# A nanobody against Immunity protein 35

The surface covered by this nanobody on Immunity protein 35, from Pseudonocardiaceae, was built largely from loops, with neighbouring helices and strands completing it. It offered nonpolar side chains, exposed backbone groups and acidic residues. None of the structures or effects described here was measured in a laboratory; all are model predictions.

Target sequence: MEVTRADAVERARTALQDHYGKDLHDDELGTVVVQEELVEEYPAAWLVPFASEHFIRTGDLNYALVPSVLLVPKDGSPAHYPPSAIPVVEYLENVASGRTQWLG

Starting nanobody: EVQLQASGGGLVQAGGSLRLSCAASGRTFSRYDMAWFRQAPGKEREFVTAISRSGDPISYTDSVKGRFTISRDNAKNTVYLEMNSLKPEDTAVYYCATIQFLTRGGRPYGIASLYWGQGTQVTVSS

Folding the sequences together gives this model.
């Protein structure tokens, strides 16, 4: 039973509420939105981008959230931010091949 | 795990120059974009500039354009920040970072991860 794209978006919203509160708001950077049209599928997980509305309008990296993507495993494991010690695509490949387990 | 050590900071008078270096250890340096951030006392850490893994500058924050130049030497696992025409407003701890930009059509739309090392203090006196 795999997590669908729509499921992944909703799981990401829930995880963001845990971080940014129910209104998805950062006092410095403004409202936080899931960028649904930028969702990417990988064999083991969905990559679900999010951003502040200010960054979406301006492209100004000072308003970029860090991180600005959640990984949503298809096996139902918890959504989590990518580990910083490994490139995200390599991490996803390692999980899919069984070389590592989810770190989140 | 990558280790990042920024160096080259110090005290300089306004109008002066400094060159910061950031040495990376680890096998993945050439697979990362690299960035410089700074944090002034009492302020949030802010983005200064970034360079792609192929050596092309990606962006400079407006306040440093024309004065700061980022570069990298993948053979030495090192990124540099050449800072000219320094102003008291540039006073901050400067951090180098590995960064993974998310791009579409050649434009960054987000950051997948960011890891900063230890910073170096730059103080610009008037």

Numbering runs sequentially along each chain rather than following an antibody scheme, and every mutation was in the binder. At the start, the binder's third recognition loop, CDR3, reached from the target's Leu38 and Glu40 across Leu61, Val66 and Ser68 to the stretch from Ser84 to Val88. CDR1 met the target's Ala85, Ile86 and Glu90, while the framework lay against its Leu61 and Asn62.

## The end of CDR3 and the target's Ser84 loop

The first mutant changed leucine 114 to phenylalanine, which, per the model, probably impaired recognition of the target. Both side chains rested against the target's Val66, so the contacts did not explain the decline. A rigid ring may have fitted less comfortably than leucine, and the starting design was kept.

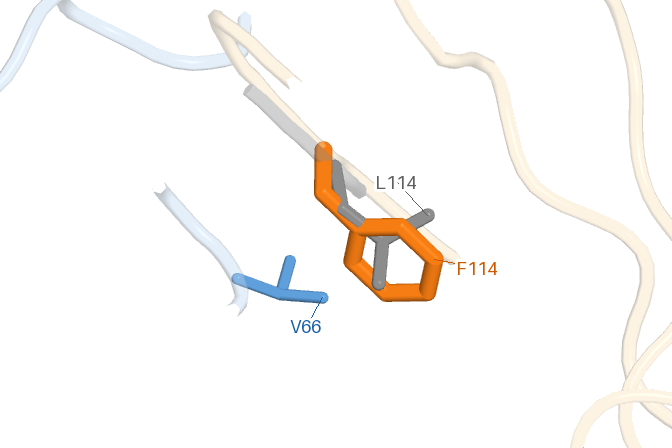
Leucine 114 to phenylalanine beside Val66, with the old side chain gray, the new one orange and target residues blue. In every panel, a dashed line is a polar contact in that particular model; the text counts only contacts that most of the models share.

As I read the prediction, tyrosine 32 to proline was a non-event for binding. The tyrosine in CDR1 had hydrogen-bonded to the target's backbone at Ala85 and Ile86, whereas proline made no lasting contact. Those bonds apparently added little, perhaps because water could satisfy the same groups. The mutation was not retained.

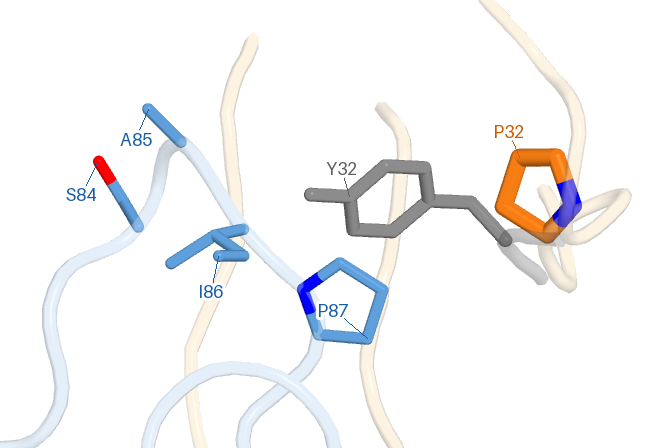
Tyrosine 32 to proline, with the target's Ser84, Ala85, Ile86 and Pro87.

For isoleucine 111 to threonine with serine 113 to leucine, the predicted verdict was a severely impaired binder. Ile111 had leaned on the target's Val66 and used its backbone to hydrogen-bond with Ser68, while Ser113 had touched the target's Ser84. The mutant could not be placed reliably on the target, so neither mutation could be singled out, and both were dropped.

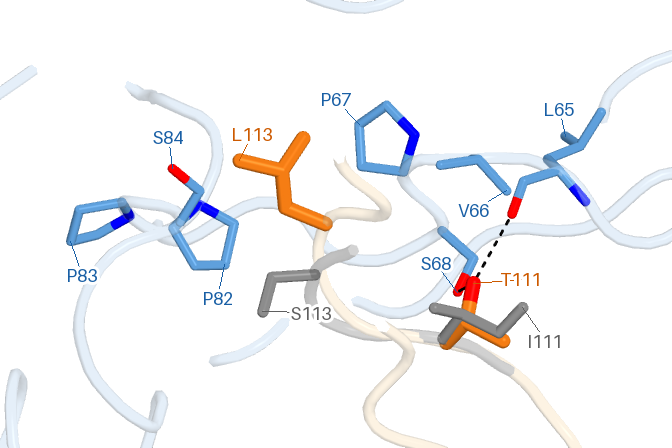
Isoleucine 111 to threonine and serine 113 to leucine, near the target's Val66, Ser68 and Ser84.

The next mutant combined tyrosine 32 to phenylalanine, glutamine 100 to glutamate, leucine 102 to methionine and serine 113 to histidine. It was predicted to stabilize binding and became the best design so far.

Phe32 exchanged tyrosine's hydrogen bonds for nonpolar contact with the target's Ile86 and Pro87. Glu100 gave up glutamine's bond to the Ile86 backbone, but kept the one to Val88 and lay against both Pro87 and Val88. Met102 touched the target's Val88 where leucine had touched Val69, and His113 added a hydrogen bond to the target's Ser84 backbone. Closer coverage of this stretch may have helped, though no single mutation could claim the credit.

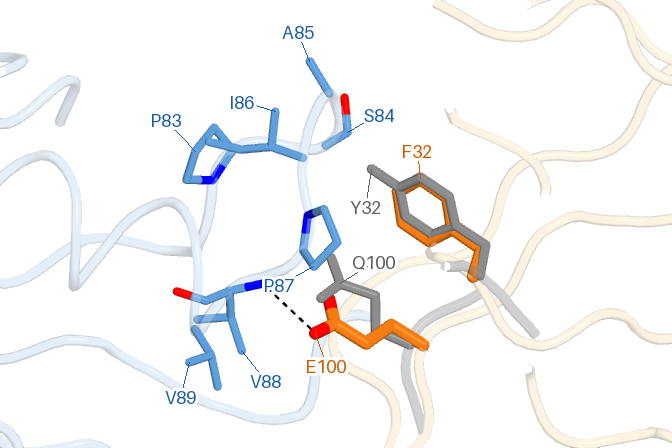
Glutamine 100 to glutamate and tyrosine 32 to phenylalanine, along the target's Pro83 to Val89.

## Charged contacts and the first two CDRs

Between the best design so far and a mutant with arginine 53 to serine, arginine 104 to tyrosine, glycine 110 to arginine and alanine 112 to threonine, the model strongly preferred the existing design. Arg104 had formed a salt bridge with the target's Glu40 and held Leu38 through side-chain contact and a hydrogen bond to its backbone. The other three had only grazed the target. No dependable arrangement emerged for the mutant, possibly reflecting the lost charge pair or crowding at positions 110 and 112.

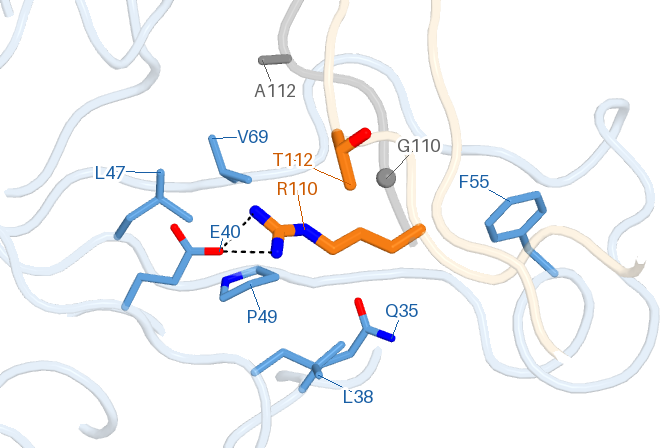
Glycine 110 to arginine and alanine 112 to threonine, with target residues including Leu38, Phe55 and Val69.

According to the model, arginine 31 to histidine with phenylalanine 32 to isoleucine probably weakened recognition. The salt bridge from Arg31 to the target's Glu90 disappeared, as did the contact of Phe32 with Ile86 and Pro87, and Met102 left the target's Val88. Histidine is shorter than arginine and mostly uncharged, making it a poor substitute in an ion pair, but the mutations were not tested separately. Neither was kept.

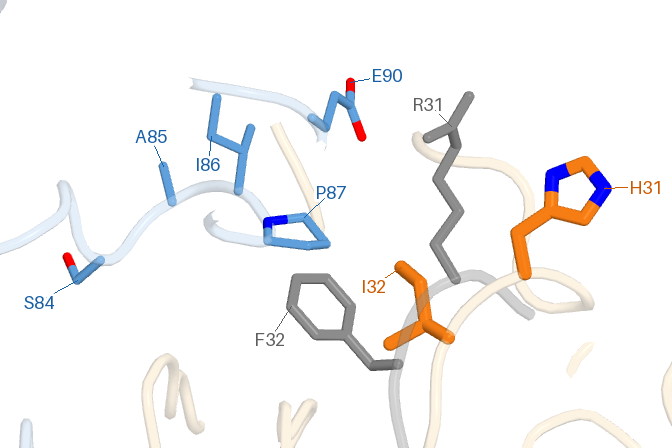
Phenylalanine 32 to isoleucine and arginine 31 to histidine, near the target's Ile86, Pro87 and Glu90.

I read serine 59 to isoleucine as making little difference to predicted binding. This CDR2 serine had no persistent partner, and isoleucine reached the target's Leu61. The extra nonpolar contact was evidently not enough, and the best design so far stood.

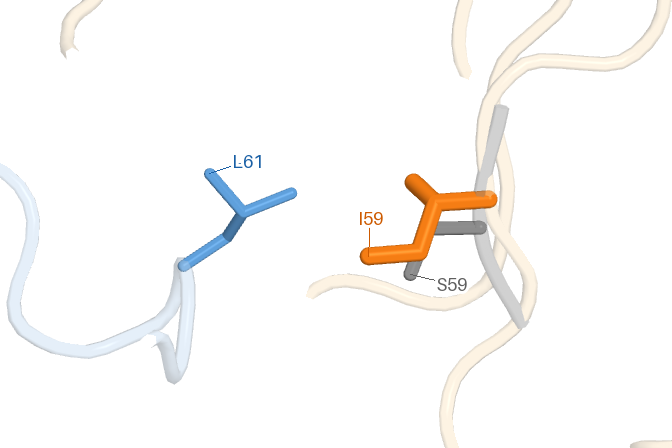
Serine 59 to isoleucine beside the target's Leu61.

For arginine 31 to lysine together with serine 59 to isoleucine, the computed verdict was an improved binder, and both mutations were carried forward. Lys31 preserved the salt bridge to the target's Glu90 and also lay against Pro87, a contact suited to its hydrocarbon stem. Ile59 only brushed the target's Leu61, and the binder lost Met102's contact with Val88 and a hydrogen bond from Tyr109 to Glu40. Since Ile59 alone had been neutral, lysine probably supplied the gain, possibly in combination with it.

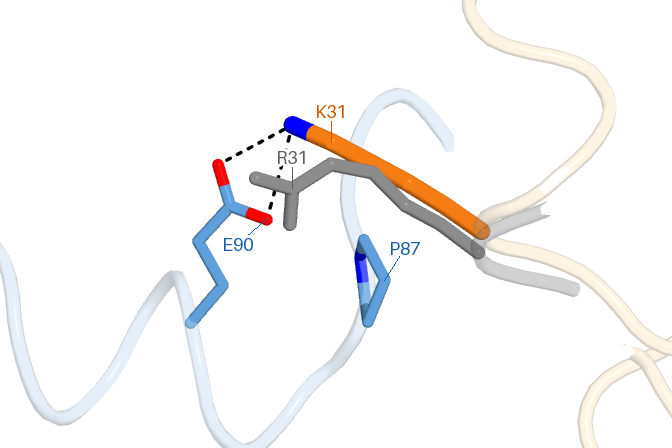
Arginine 31 to lysine, with the target's Pro87 and Glu90.

## CDR3 around the target's Leu38 and Leu61

Methionine 102 to glutamine with proline 108 to threonine was predicted to be strongly destabilizing for binding. Met102 had by then settled against the target's Val69, but glutamine met Leu38 instead. Thr108 pressed against the target's Phe55, which proline had only skimmed. The binder shifted on the target, and Arg104 lost its hydrogen bond to the Leu38 backbone. A more polar residue at 102 or the loss of proline's rigidity may have unsettled the loop, and the pair was discarded.

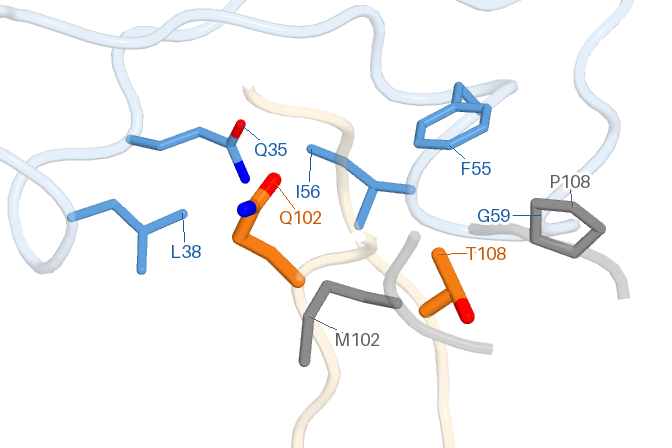
Methionine 102 to glutamine and proline 108 to threonine near the target's Leu38 and Phe55, with the old binder laid onto the new pose.

Of the phenylalanine 101 to valine mutant and the best design so far, neither was expected to bind better. Valine lost the ring's contact with the target's Leu61, while the binder's Ile111 gained contact with that same leucine. One nonpolar group may have compensated for another. Phe101 stayed.

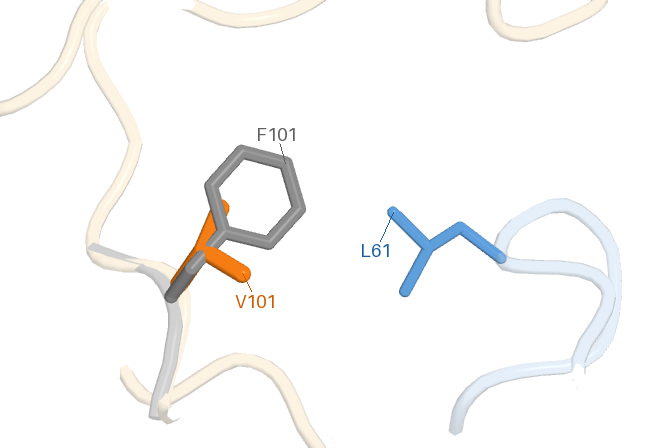
Phenylalanine 101 to valine beside the target's Leu61.

In the model, arginine 27 to isoleucine with arginine 104 to glycine probably impaired recognition. Arg27 had hydrogen-bonded to the target's Ser84 backbone, and Arg104 had engaged Leu38 and Glu40. Neither replacement held on to the target. New contacts from Met102 to the target's Leu47 and from Tyr109 to Glu40 apparently did not make up for losing the arginines, so both arginines were retained.

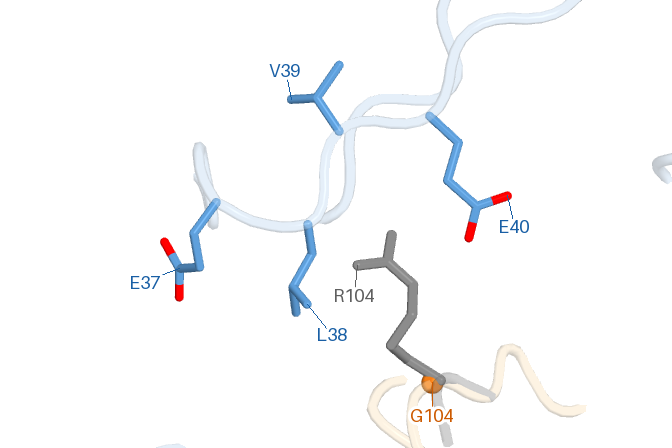
Arginine 104 to glycine, with the target's Glu37, Leu38, Val39 and Glu40.

To my eye, isoleucine 99 to alanine was a predicted gain for binding, and this mutant became the best design so far. Neither residue made sustained contact with the target, yet the binder's Pro108 and Ile111 now both lay against the target's Leu61. The effect was presumably indirect: removing bulk at the base of CDR3 may have let the loop settle more closely.

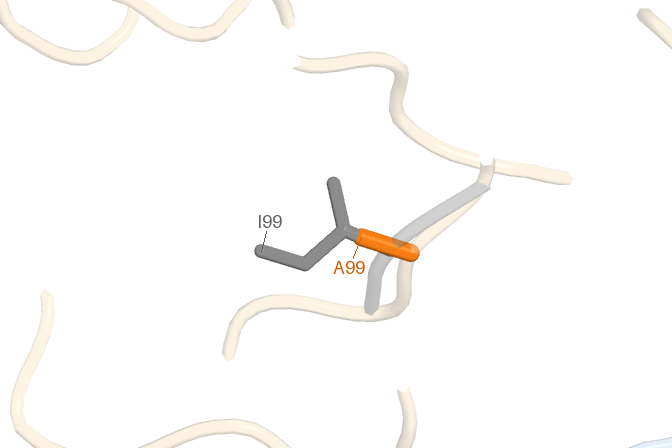
Isoleucine 99 to alanine, with no target residue close enough to be drawn.

## CDR3 across the target's Val66 and Val88

For phenylalanine 32 to isoleucine, proline 108 to glycine, tyrosine 109 to glycine and isoleucine 111 to glutamine together, the predicted verdict was a greatly impaired binder. The original residues had covered much of the target's nonpolar surface, including Leu38, Pro49, Leu61, Val66, Ile86 and Pro87. The model found no convincing placement for the mutant. Lost nonpolar contact and a floppier loop were both plausible causes, and the mutations were set aside.

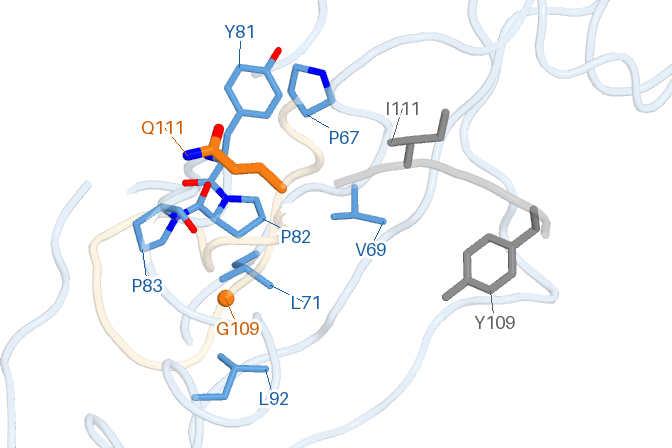
Isoleucine 111 to glutamine and tyrosine 109 to glycine near the target's Pro67, Val69 and Pro82, with the mutant laid onto the earlier design's pose.

Isoleucine 111 to alanine, on its own, was computed to destabilize binding severely and was not kept. Alanine preserved the backbone hydrogen bonds with the target's Ser68 and still touched Val66, but no longer reached Leu61. Phe101 also lost the target's Leu61, and Tyr109 lost its backbone bond to Gln35. This suggested that the isoleucine side chain both filled space and supported the surrounding loop.

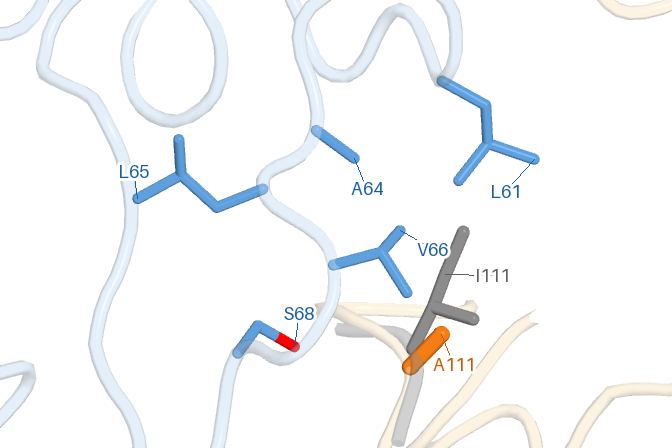
Isoleucine 111 to alanine, with the target's Leu61, Ala64, Leu65, Val66 and Ser68.

Between the isoleucine 111 to histidine mutant and the best design so far, the predicted advantage lay heavily with the existing design. Histidine likewise kept the target's Val66 and Ser68 but missed Leu61, while Met102 gained the target's Leu47. Size alone therefore seemed insufficient: a flat, polar ring apparently could not replace isoleucine's branched, nonpolar shape.

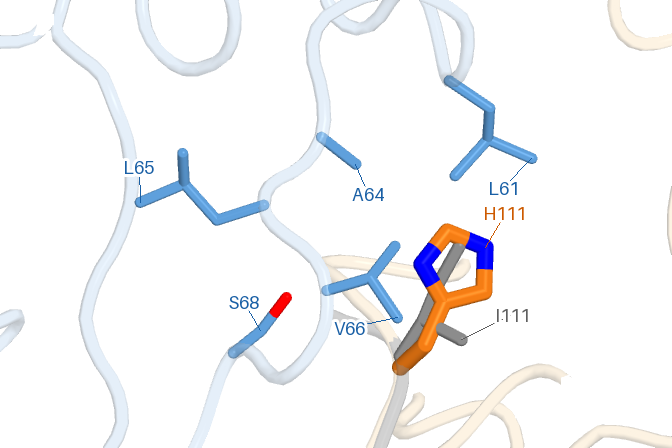
Isoleucine 111 to histidine, with the target's Leu61, Ala64, Leu65, Val66 and Ser68.

Per the model, tyrosine 109 to phenylalanine probably left recognition intact. Either ring lay on the target's Leu38 and Pro49, and the binder's backbone still hydrogen-bonded to Gln35. The hydroxyl thus appeared dispensable, though with nothing gained the tyrosine remained.

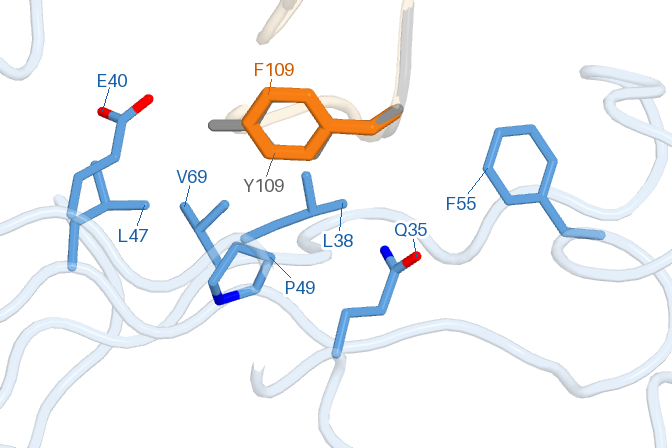
Tyrosine 109 to phenylalanine, with target residues including Gln35, Leu38 and Pro49.

As I see it, glutamate 100 to alanine was a large predicted loss for binding. Glutamate had rested against the target's Pro87 and Val88 and hydrogen-bonded to the Val88 backbone. With alanine, the binder's position became uncertain. Glutamine had made the same bond in the starting design, so reach and hydrogen bonding may have mattered more than charge. Glu100 was kept.

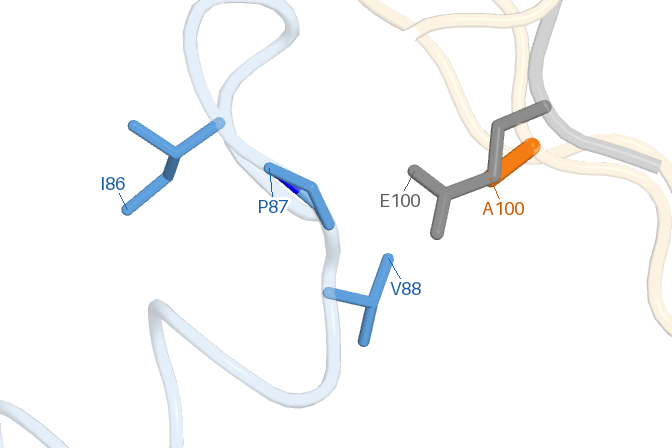
Glutamate 100 to alanine, with the target's Ile86, Pro87 and Val88.

## The whole interface

The best design overall was the mutant that introduced Ala99, which also carried Lys31, Phe32, Ile59, Glu100, Met102 and His113. It was predicted to bind far better than the starting nanobody, and its interface was modelled with confidence.

Final nanobody: EVQLQASGGGLVQAGGSLRLSCAASGRTFSKFDMAWFRQAPGKEREFVTAISRSGDPIIYTDSVKGRFTISRDNAKNTVYLEMNSLKPEDTAVYYCATAEFMTRGGRPYGIAHLYWGQGTQVTVSS

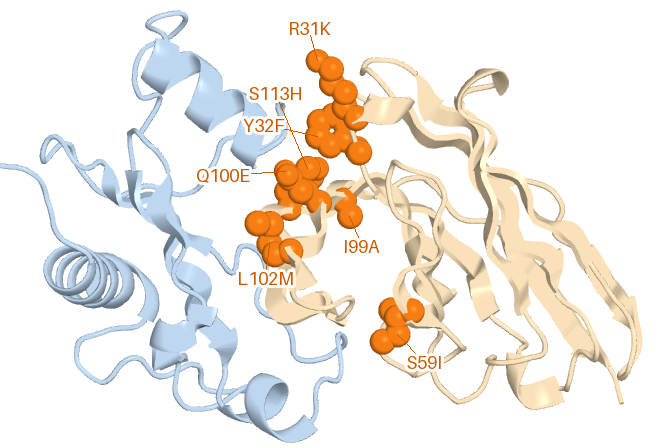
The final complex, with the target pale blue, the binder pale orange and side chains that differ from the start shown as orange spheres.

The predictions favored two binder positions most clearly. Position 111 wanted isoleucine, set against the target's Leu61 and Val66 with its backbone bonded to Ser68. Position 100 wanted a long polar side chain, here glutamate, able to reach the target's Val88 backbone.

Around these, the predictions favored lysine at 31 for the target's Pro87 and Glu90, a small residue at 99, and leucine over phenylalanine at 114. Either tyrosine or phenylalanine at 109 served the target's Leu38 and Pro49. Support for Phe32, Met102, Arg104, Pro108 and His113 was less direct, since it came from combined mutations. Positions 59 and 101 tolerated the changes tried.

The predictions argued against small or polar replacements at 111, truncation at 100, and changing several CDR3 contact residues at once toward glycine or polar side chains. Overall, they favored a binder that covered the target's nonpolar surface closely while keeping its hydrogen bonds to Ser68 and Val88.